Mutating a minibinder against a Lachnospiraceae polysaccharide deacetylase

The starting design was an 89-residue helical minibinder that lay with its second and fourth helices against a largely helical patch on a Lachnospiraceae polysaccharide deacetylase. All structures and binding outcomes here were computed, and none was tested by experiment.

Target, possibly a single domain of the enzyme: MQDSREKKQCLIFVRNNANDTADRIEAYAKKSGMKVVETIFNTDKKAVERLRYYIERDAIICVLVRDVVDISMELNEIKAVMTLAAEHGISINTGAVKKLP

Starting binder: SREADEKALRILRELEREVTDKDLDELADVLAESRLSEETRREARRILERVREKVEREAPKLKSPREKRLNRKASYHILLFFALLAKQD

Predicted structure:
């Protein structure tokens, strides 16, 4: 198996109970040829910890969100995640839900 | 407030000239902590669109890891700024 043929891996991160949003983003990821390794619903502080864990391990290439403010109610947590993603070259993408076929 | 309006636009104009970590961080605080007038939000969006276009245009030309990290950080902050402005509508 060659690494160049593996699907790009992404993480979906959405607000608690945002099932419709998660479905829309998952559809986008599949259409874009990405493998969704996990869809995290932001139910508690452990959700952000899991997001950071994926970033720190370089386990994904992209975090798909509806909006970056969905990551946390606390601005400093959002900034920390954005900084960590930038350090690891992991994209944060919010365009996934603008157009659905 | 007028003070917040003036500060936000000043920082945005600086970002249009040169992207810095300090300005990205400071603008996030201003937009999260203050309410801007509708007129200022419209102008801010116009400037922010130009900053976004510049960041995107420059991204493929950057060679140093440090410049690349700052460019990515700017790209993510721009998403945040649009979101924070929209929250005030």
């Amino acid at each position: 198996m060659q690494d160049s043929r593996e699907k790009k891996q992404c993480l979906i991160f959405v607000r608690n109970n945002a099932n419709d949003t998660a479905d829309r983003i998952e559809a986008y990821a599949k259409k874009s040829g990405m493998k969704v390794v996990e869809t995290i619903f932001n139910t508690d502080k452990k959700a952000v910890e899991r997001l950071r864990y994926y970033i720190e391990r370089d386990a994904i290439i992209c975090v798909l969100v509806r909006d970056v403010v969905d990551i946390s109610m606390e601005l400093n947590e959002i900034k920390a995640v954005m900084t960590l993603a930038a350090e690891h070259g992991i994209s944060i993408n919010t365009g996934a839900v603008k157009k659905l076929p | 407030s007028r003070e917040a309006d003036e500060k936000a636009l000043r920082i945005l104009r600086e970002l249009e000239r040169e992207v810095t970590d300090k300005d990205l961080d400071e603008l996030a605080d201003v937009l999260a902590e203050s309410r801007l007038s509708e007129e200022t939000r419209r102008e801010a969006r116009r400037i922010l669109e130009r900053v976004r276009e510049k960041v995107e245009r420059e991204a493929p030309k950057l060679k140093s890891p440090r410049e690349k990290r700052l460019n990515r950080k700017a790209s993510y902050h721009i998403l945040l700024f649009f979101a924070l402005l929209a929250k005030q509508d």

From the binder's helix 2, Asp25 and Asp29 formed salt bridges with target Lys79. Along helix 4, binder Arg69 and Arg72 lay near target Ala86 and Glu87, while Tyr76, His77, Leu79, Leu80 and Ala83 covered a mostly nonpolar stretch including target Val68, Val69 and Met82. Every mutation was made in the binder, and each variant was built on and compared with the best design so far.

The first variant, Ala28Tyr, was predicted to impair binding severely. Ala28, in helix 2, had only grazed target Leu75 and Lys79, and with tyrosine there the binder could not be placed reliably. The gap was probably too narrow for a ring, and alanine stayed.

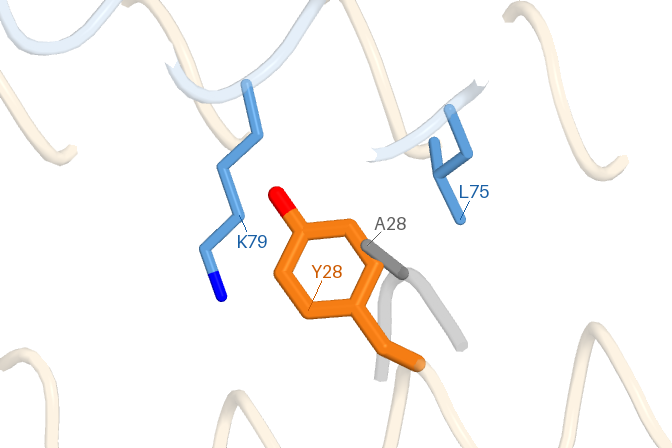
Ala28Tyr beside target Leu75 and Lys79, with the old side chain gray, the new one orange and target residues blue. Only one of the repeated predictions is pictured each time, with dashes for its possible hydrogen bonds; the text goes by what most predictions agree on, which may be fewer bonds.

Asp29Trp, Arg72Phe and Leu80Gln together were also predicted to impair binding greatly and were dropped. No dependable complex emerged. Asp29 had paired with target Lys79, Arg72 had hydrogen-bonded to the backbone of target Ala86, and Leu80 had nestled among target Val68, Leu75, Ile78 and Met82. Each replacement lacked the chemistry for its predecessor's role, so any could have been responsible.

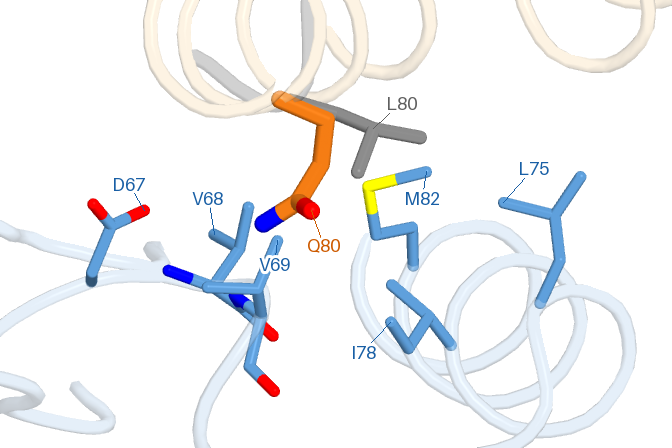
Leu80Gln, overlaid on the earlier design's pose, with target Val68, Leu75, Ile78 and Met82.

Next came Leu9Arg, His77Tyr and Leu79Glu, which were predicted to improve binding. Tyr77 kept the histidine's contact with target Met82 and also reached target Lys79. Binder Glu79 traded a nonpolar contact with target Val68 for a salt bridge to target Lys98, while position 9, in helix 1, made no lasting contact either way. The longer ring and the charge pair were both plausible contributors, and all three mutations were carried forward.

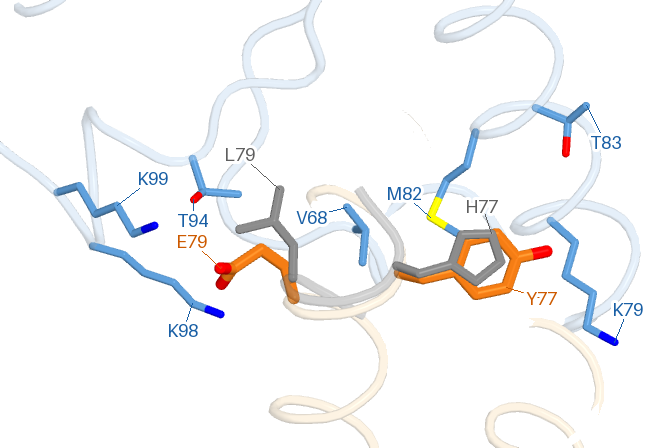
Leu79Glu and His77Tyr with target Val68, Lys79, Met82 and Lys98.

Ala83Lys was predicted to impair binding sharply. The lysine kept the alanine's contact with target Val69 and even added a salt bridge to target Asp67. However, binder Arg52 now sat near target Lys98, bringing like charges together. The long side chain may have shifted the binder unfavorably, and it was not kept.

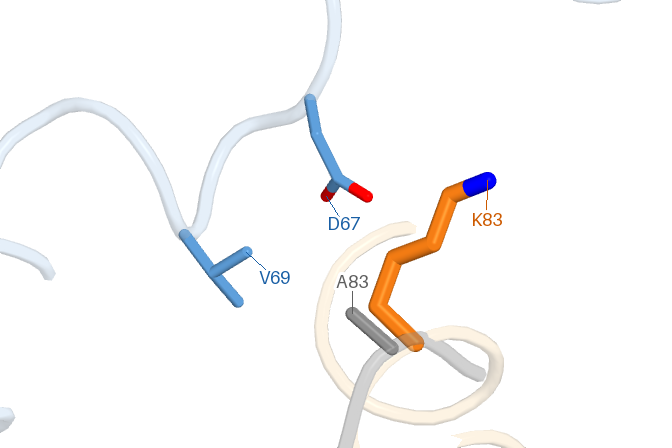
Ala83Lys beside target Asp67 and Val69.

With Arg69Tyr, binding was predicted to improve. The arginine had rested against target Glu87 without a salt bridge, whereas the tyrosine spread across target Thr83, Ala86 and Glu87. A broad ring apparently suited this helical surface better than a flexible charged chain. This became the best design so far.

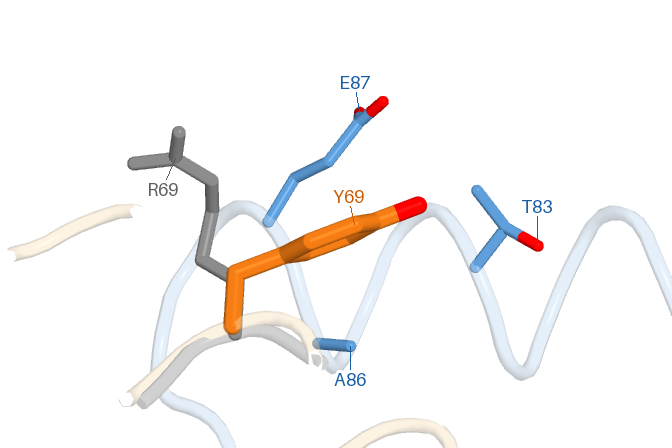
Arg69Tyr with target Thr83, Ala86 and Glu87.

Tyr76Ile was predicted to impair binding. Tyr76 had covered target Met82, Ala85, Ala86, Ser91 and Ile92 and hydrogen-bonded to the backbone of target Ile90. Isoleucine reached only Met82 and Ile92. Binder Arg72 also lost its backbone hydrogen bond, and binder Leu80 its contact with target Leu75. Being hydrophobic was evidently not enough at this site, so tyrosine remained.

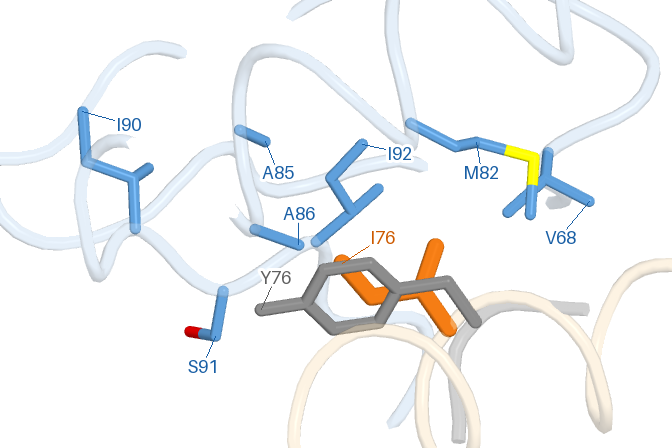
Tyr76Ile with target Met82, Ala85, Ala86, Ile90, Ser91 and Ile92.

The combination of Lys73Leu, Ala83Ser and Lys87Arg, all in helix 4, was predicted to improve binding. Leu73 exchanged the lysine's hydrogen bond to target Thr83 for nonpolar contact with target Met82 and Ala86. Ser83 stayed against target Val69 and added a hydrogen bond to target Asp67, while Arg87 merely brushed Val69. The gains apparently outweighed lost contacts between binder Tyr69 and target Thr83 and between binder Leu80 and target Leu75. The credit could not be divided, and all three joined the best design so far.

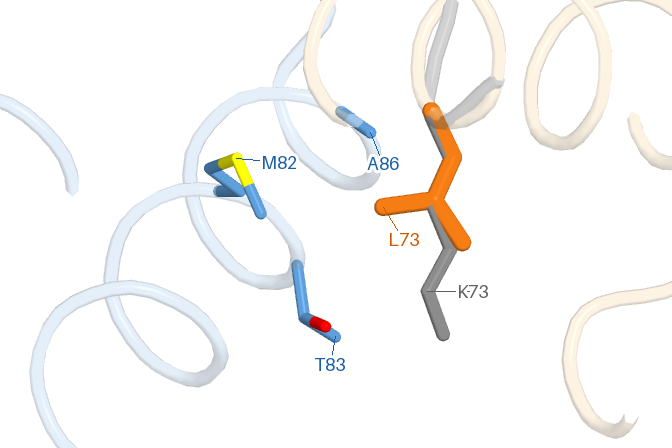
Lys73Leu beside target Met82, Thr83 and Ala86.

Asp29Asn, Tyr76Phe and Tyr77Lys were predicted to impair binding heavily and were discarded. Neutral Asn29 lost the salt bridge to target Lys79. Phe76 preserved the ring's contacts but had no hydroxyl for the backbone of target Ile90, and Lys77 left Lys79 and scarcely reached target Met82. Binder Leu80 regained target Leu75, but contacts made by binder Asp25 and Leu73 thinned. Even conservative substitutions had removed specific polar interactions.

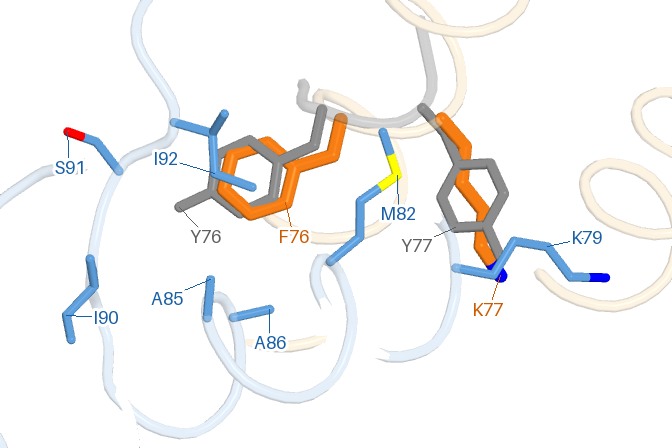
Tyr76Phe and Tyr77Lys with target Lys79, Met82, Ala86 and Ile90.

For Ala32Leu, Tyr69Gln and Tyr76Ser, the prediction was impaired binding. Leu32, in helix 2, made firmer contact with target Leu75 than alanine had, and Gln69 still met target Ala86 and Glu87. Little Ser76, however, retained only target Met82 and lost the backbone hydrogen bond. That loss seemed the likeliest cause, and none of the three was adopted.

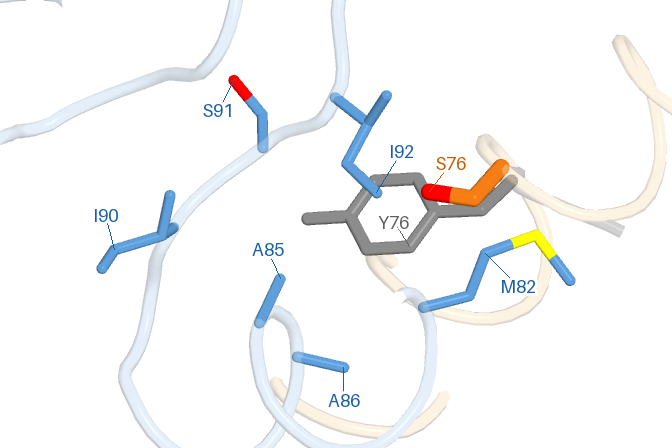
Tyr76Ser with target Met82, Ala85, Ala86, Ile90, Ser91 and Ile92.

On its own, Tyr77Ile was predicted to impair binding severely. The tyrosine had lain against target Lys79 and Met82, and without it the binder's placement became uncertain. Histidine had also been accommodated here, suggesting that a flat ring fitted better than a branched aliphatic group. Tyr77 was retained.

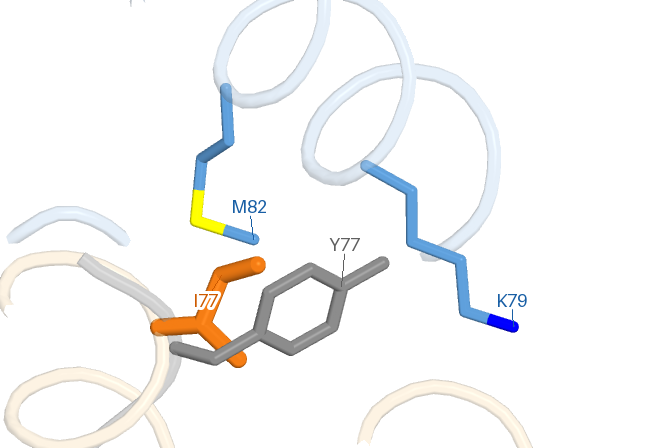
Tyr77Ile, overlaid on the earlier design's pose, with target Lys79 and Met82.

Ala28Trp, Asp29Asn and Tyr76Val were predicted to impair binding greatly and were set aside. There was no trustworthy arrangement to inspect. The variant put a large ring where Ala28 now sat against target Leu75, removed a charge facing target Lys79 and shortened the side chain that had reached target Ile90. Each change echoed an earlier setback.

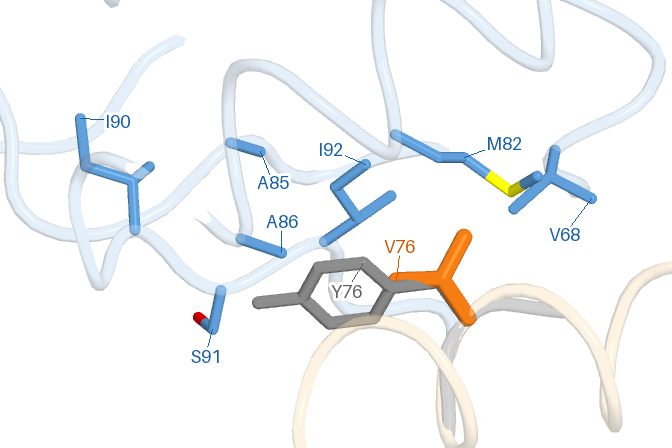
Tyr76Val, overlaid on the earlier design's pose, with target Met82, Ala86, Ile90 and Ile92.

The variant with Asp29Val, Tyr69Leu and Glu79Asn was predicted to impair binding markedly. Leu69 touched target Ala86 and Glu87 just as tyrosine had. But Val29 and Asn79 gave up the salt bridges to target Lys79 and Lys98, respectively, for glancing contacts, and binder Tyr76 slipped off target Ile92. Losing acids on both sides of the interface probably mattered most, and the mutations were dropped.

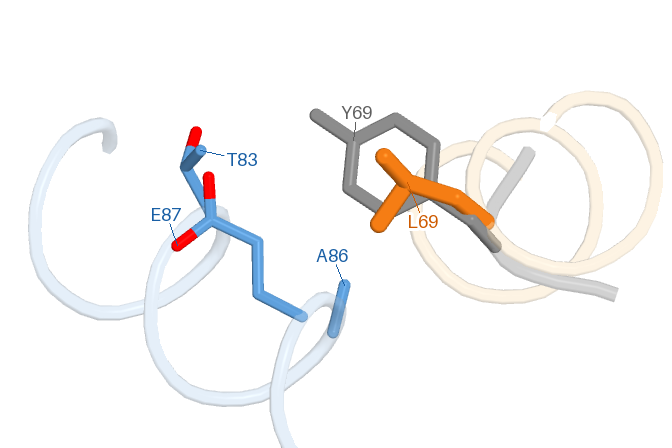
Tyr69Leu beside target Thr83, Ala86 and Glu87.

Ala28Leu, Asp29Glu and Leu80Ile were likewise predicted to impair binding greatly and were not kept. The complex could not be modelled with confidence. Glu29 preserved the charge facing target Lys79, and Ile80 the nonpolar character facing target Val68 and Ile78, but both changed shape, while Leu28 added bulk near target Leu75. A poor steric fit was a reasonable, unproven explanation.

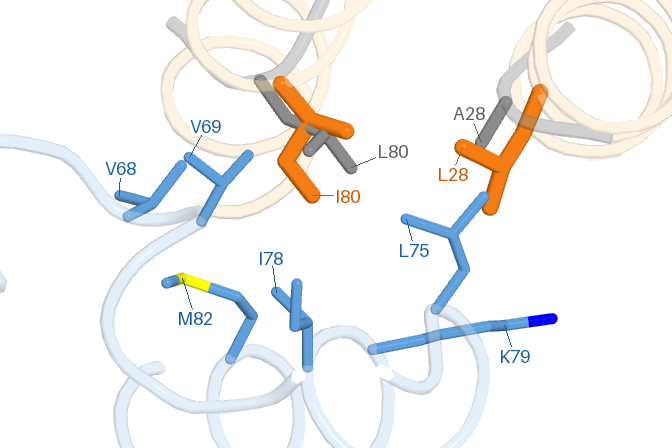
Leu80Ile and Ala28Leu with target Val68, Leu75, Ile78 and Lys79.

Combining Leu73Val, Glu79Leu and Ser83Phe was predicted to impair binding sharply. The variant found no clear position on the target and was discarded. It shortened the side chain over target Met82 and Ala86 and removed the polar partners of target Lys98 and Asp67. Leucine at position 79 had been tolerated in the starting design, which cast some suspicion on bulky Phe83.

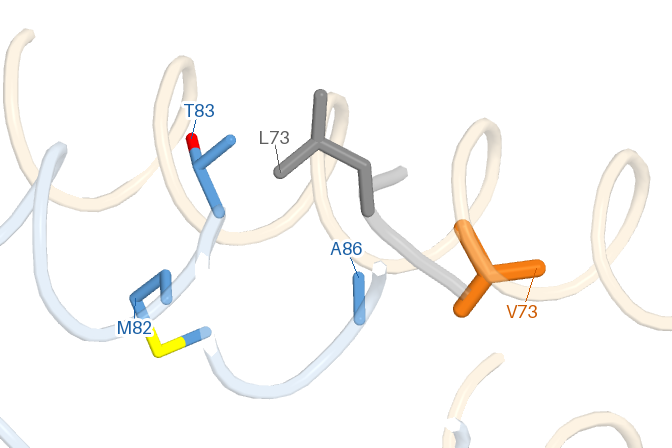
Leu73Val beside target Met82, Thr83 and Ala86.

Severely impaired binding was predicted for Arg52Ala, Leu80Ala and Ser83Tyr, which were also left behind. Again the binder's position was unresolved. Arg52, in helix 3, had made no persistent target contact. More likely, Ala80 left a hollow beside target Val68 and Ile78, or Tyr83 crowded target Asp67 and Val69.

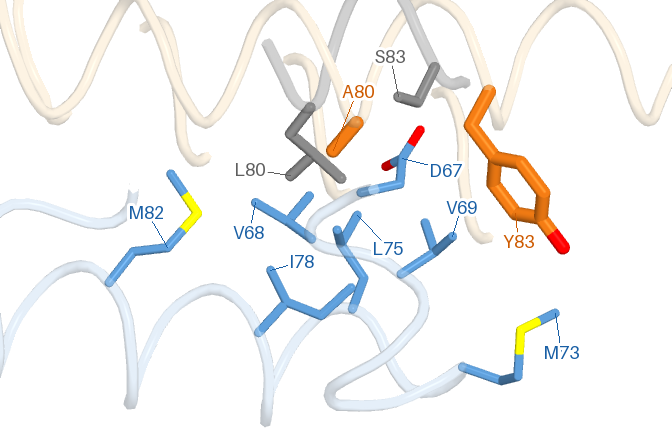
Leu80Ala and Ser83Tyr with target Asp67, Val68, Val69 and Ile78.

Asp25Asn, Leu73Tyr and Tyr76Gln were predicted to impair binding heavily. Asn25 reduced a salt bridge with target Lys79 to a hydrogen bond, and Tyr73 touched target Thr83 in place of Met82. Gln76 still bonded to the backbone of target Ile90 but covered less surface, hinting that this bond could not stand in for the ring. Binder Arg72 lost its hydrogen bond, binder Leu80 left target Val68, and binder Arg52 approached the like-charged target Lys98. The best design so far stood.

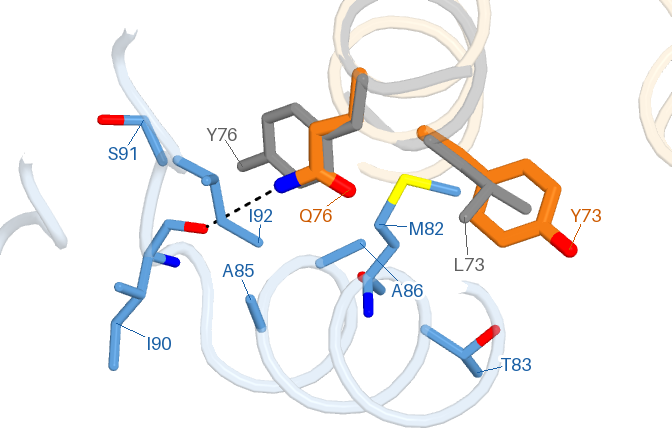
Tyr76Gln and Leu73Tyr with target Met82, Thr83, Ala86, Ile90 and Ile92.

Asp29Gln, Leu73Thr and Leu80His were predicted to impair binding greatly and were not adopted. No reliable complex was obtained. The variant neutralized a partner of target Lys79 and put more polar groups where leucines had met target Met82, Ala86, Val68 and Ile78, plausibly a poor match for those nonpolar residues.

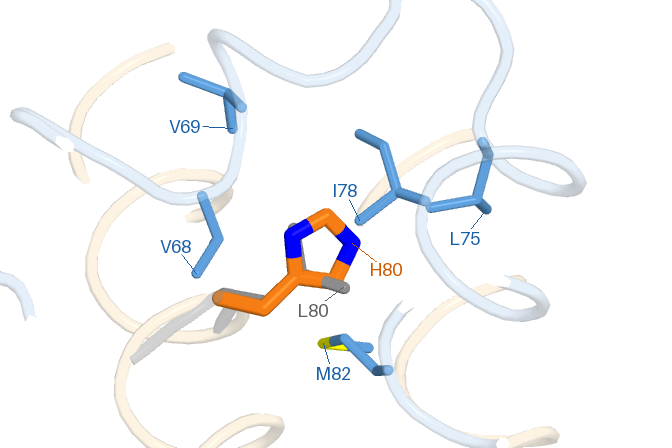
Leu80His, overlaid on the earlier design's pose, with target Val68, Leu75, Ile78 and Met82.

The best design overall carried Leu9Arg, Arg69Tyr, Lys73Leu, His77Tyr, Leu79Glu, Ala83Ser and Lys87Arg. It was predicted to bind far better than the starting design, with a confidently modelled interface.

Final binder: SREADEKARRILRELEREVTDKDLDELADVLAESRLSEETRREARRILERVREKVEREAPKLKSPREKYLNRLASYYIELFFSLLARQD

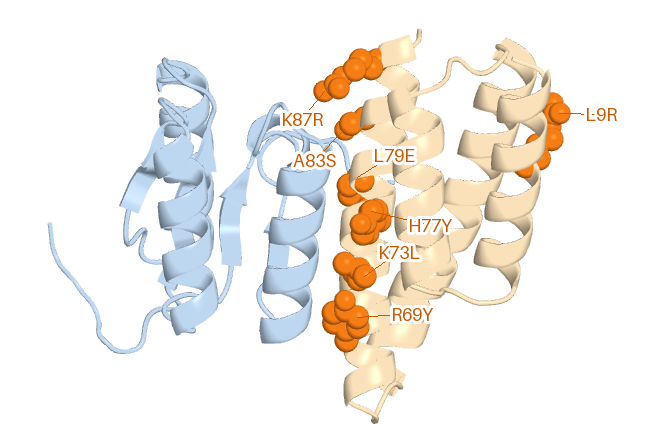
The final complex, with the target pale blue, the binder pale orange and side chains that differ from the start as orange spheres.

For this target, the predictions favored a nonpolar and aromatic core on the binder's helix 4. Tyr76 supplied both a ring for the surface around target Met82 and a hydroxyl for the backbone of target Ile90. Tyr77 lay over target Lys79 and Met82, and Tyr69 over target Ala86 and Glu87. Leucines at binder positions 73 and 80 covered the flanking nonpolar patches, and binder Arg72 bonded to the backbone of Ala86.

Around that core, the predictions favored acids facing the target's lysines, with binder Asp25 and Asp29 at Lys79 and binder Glu79 at Lys98. They also favored small residues in the binder, alanine at 28 and serine or alanine at 83. The changes to avoid were bulk at those two positions, loss of the ring at 76 or 77 and, less certainly because they were tried only in combinations, neutralizing the acids or replacing Leu80.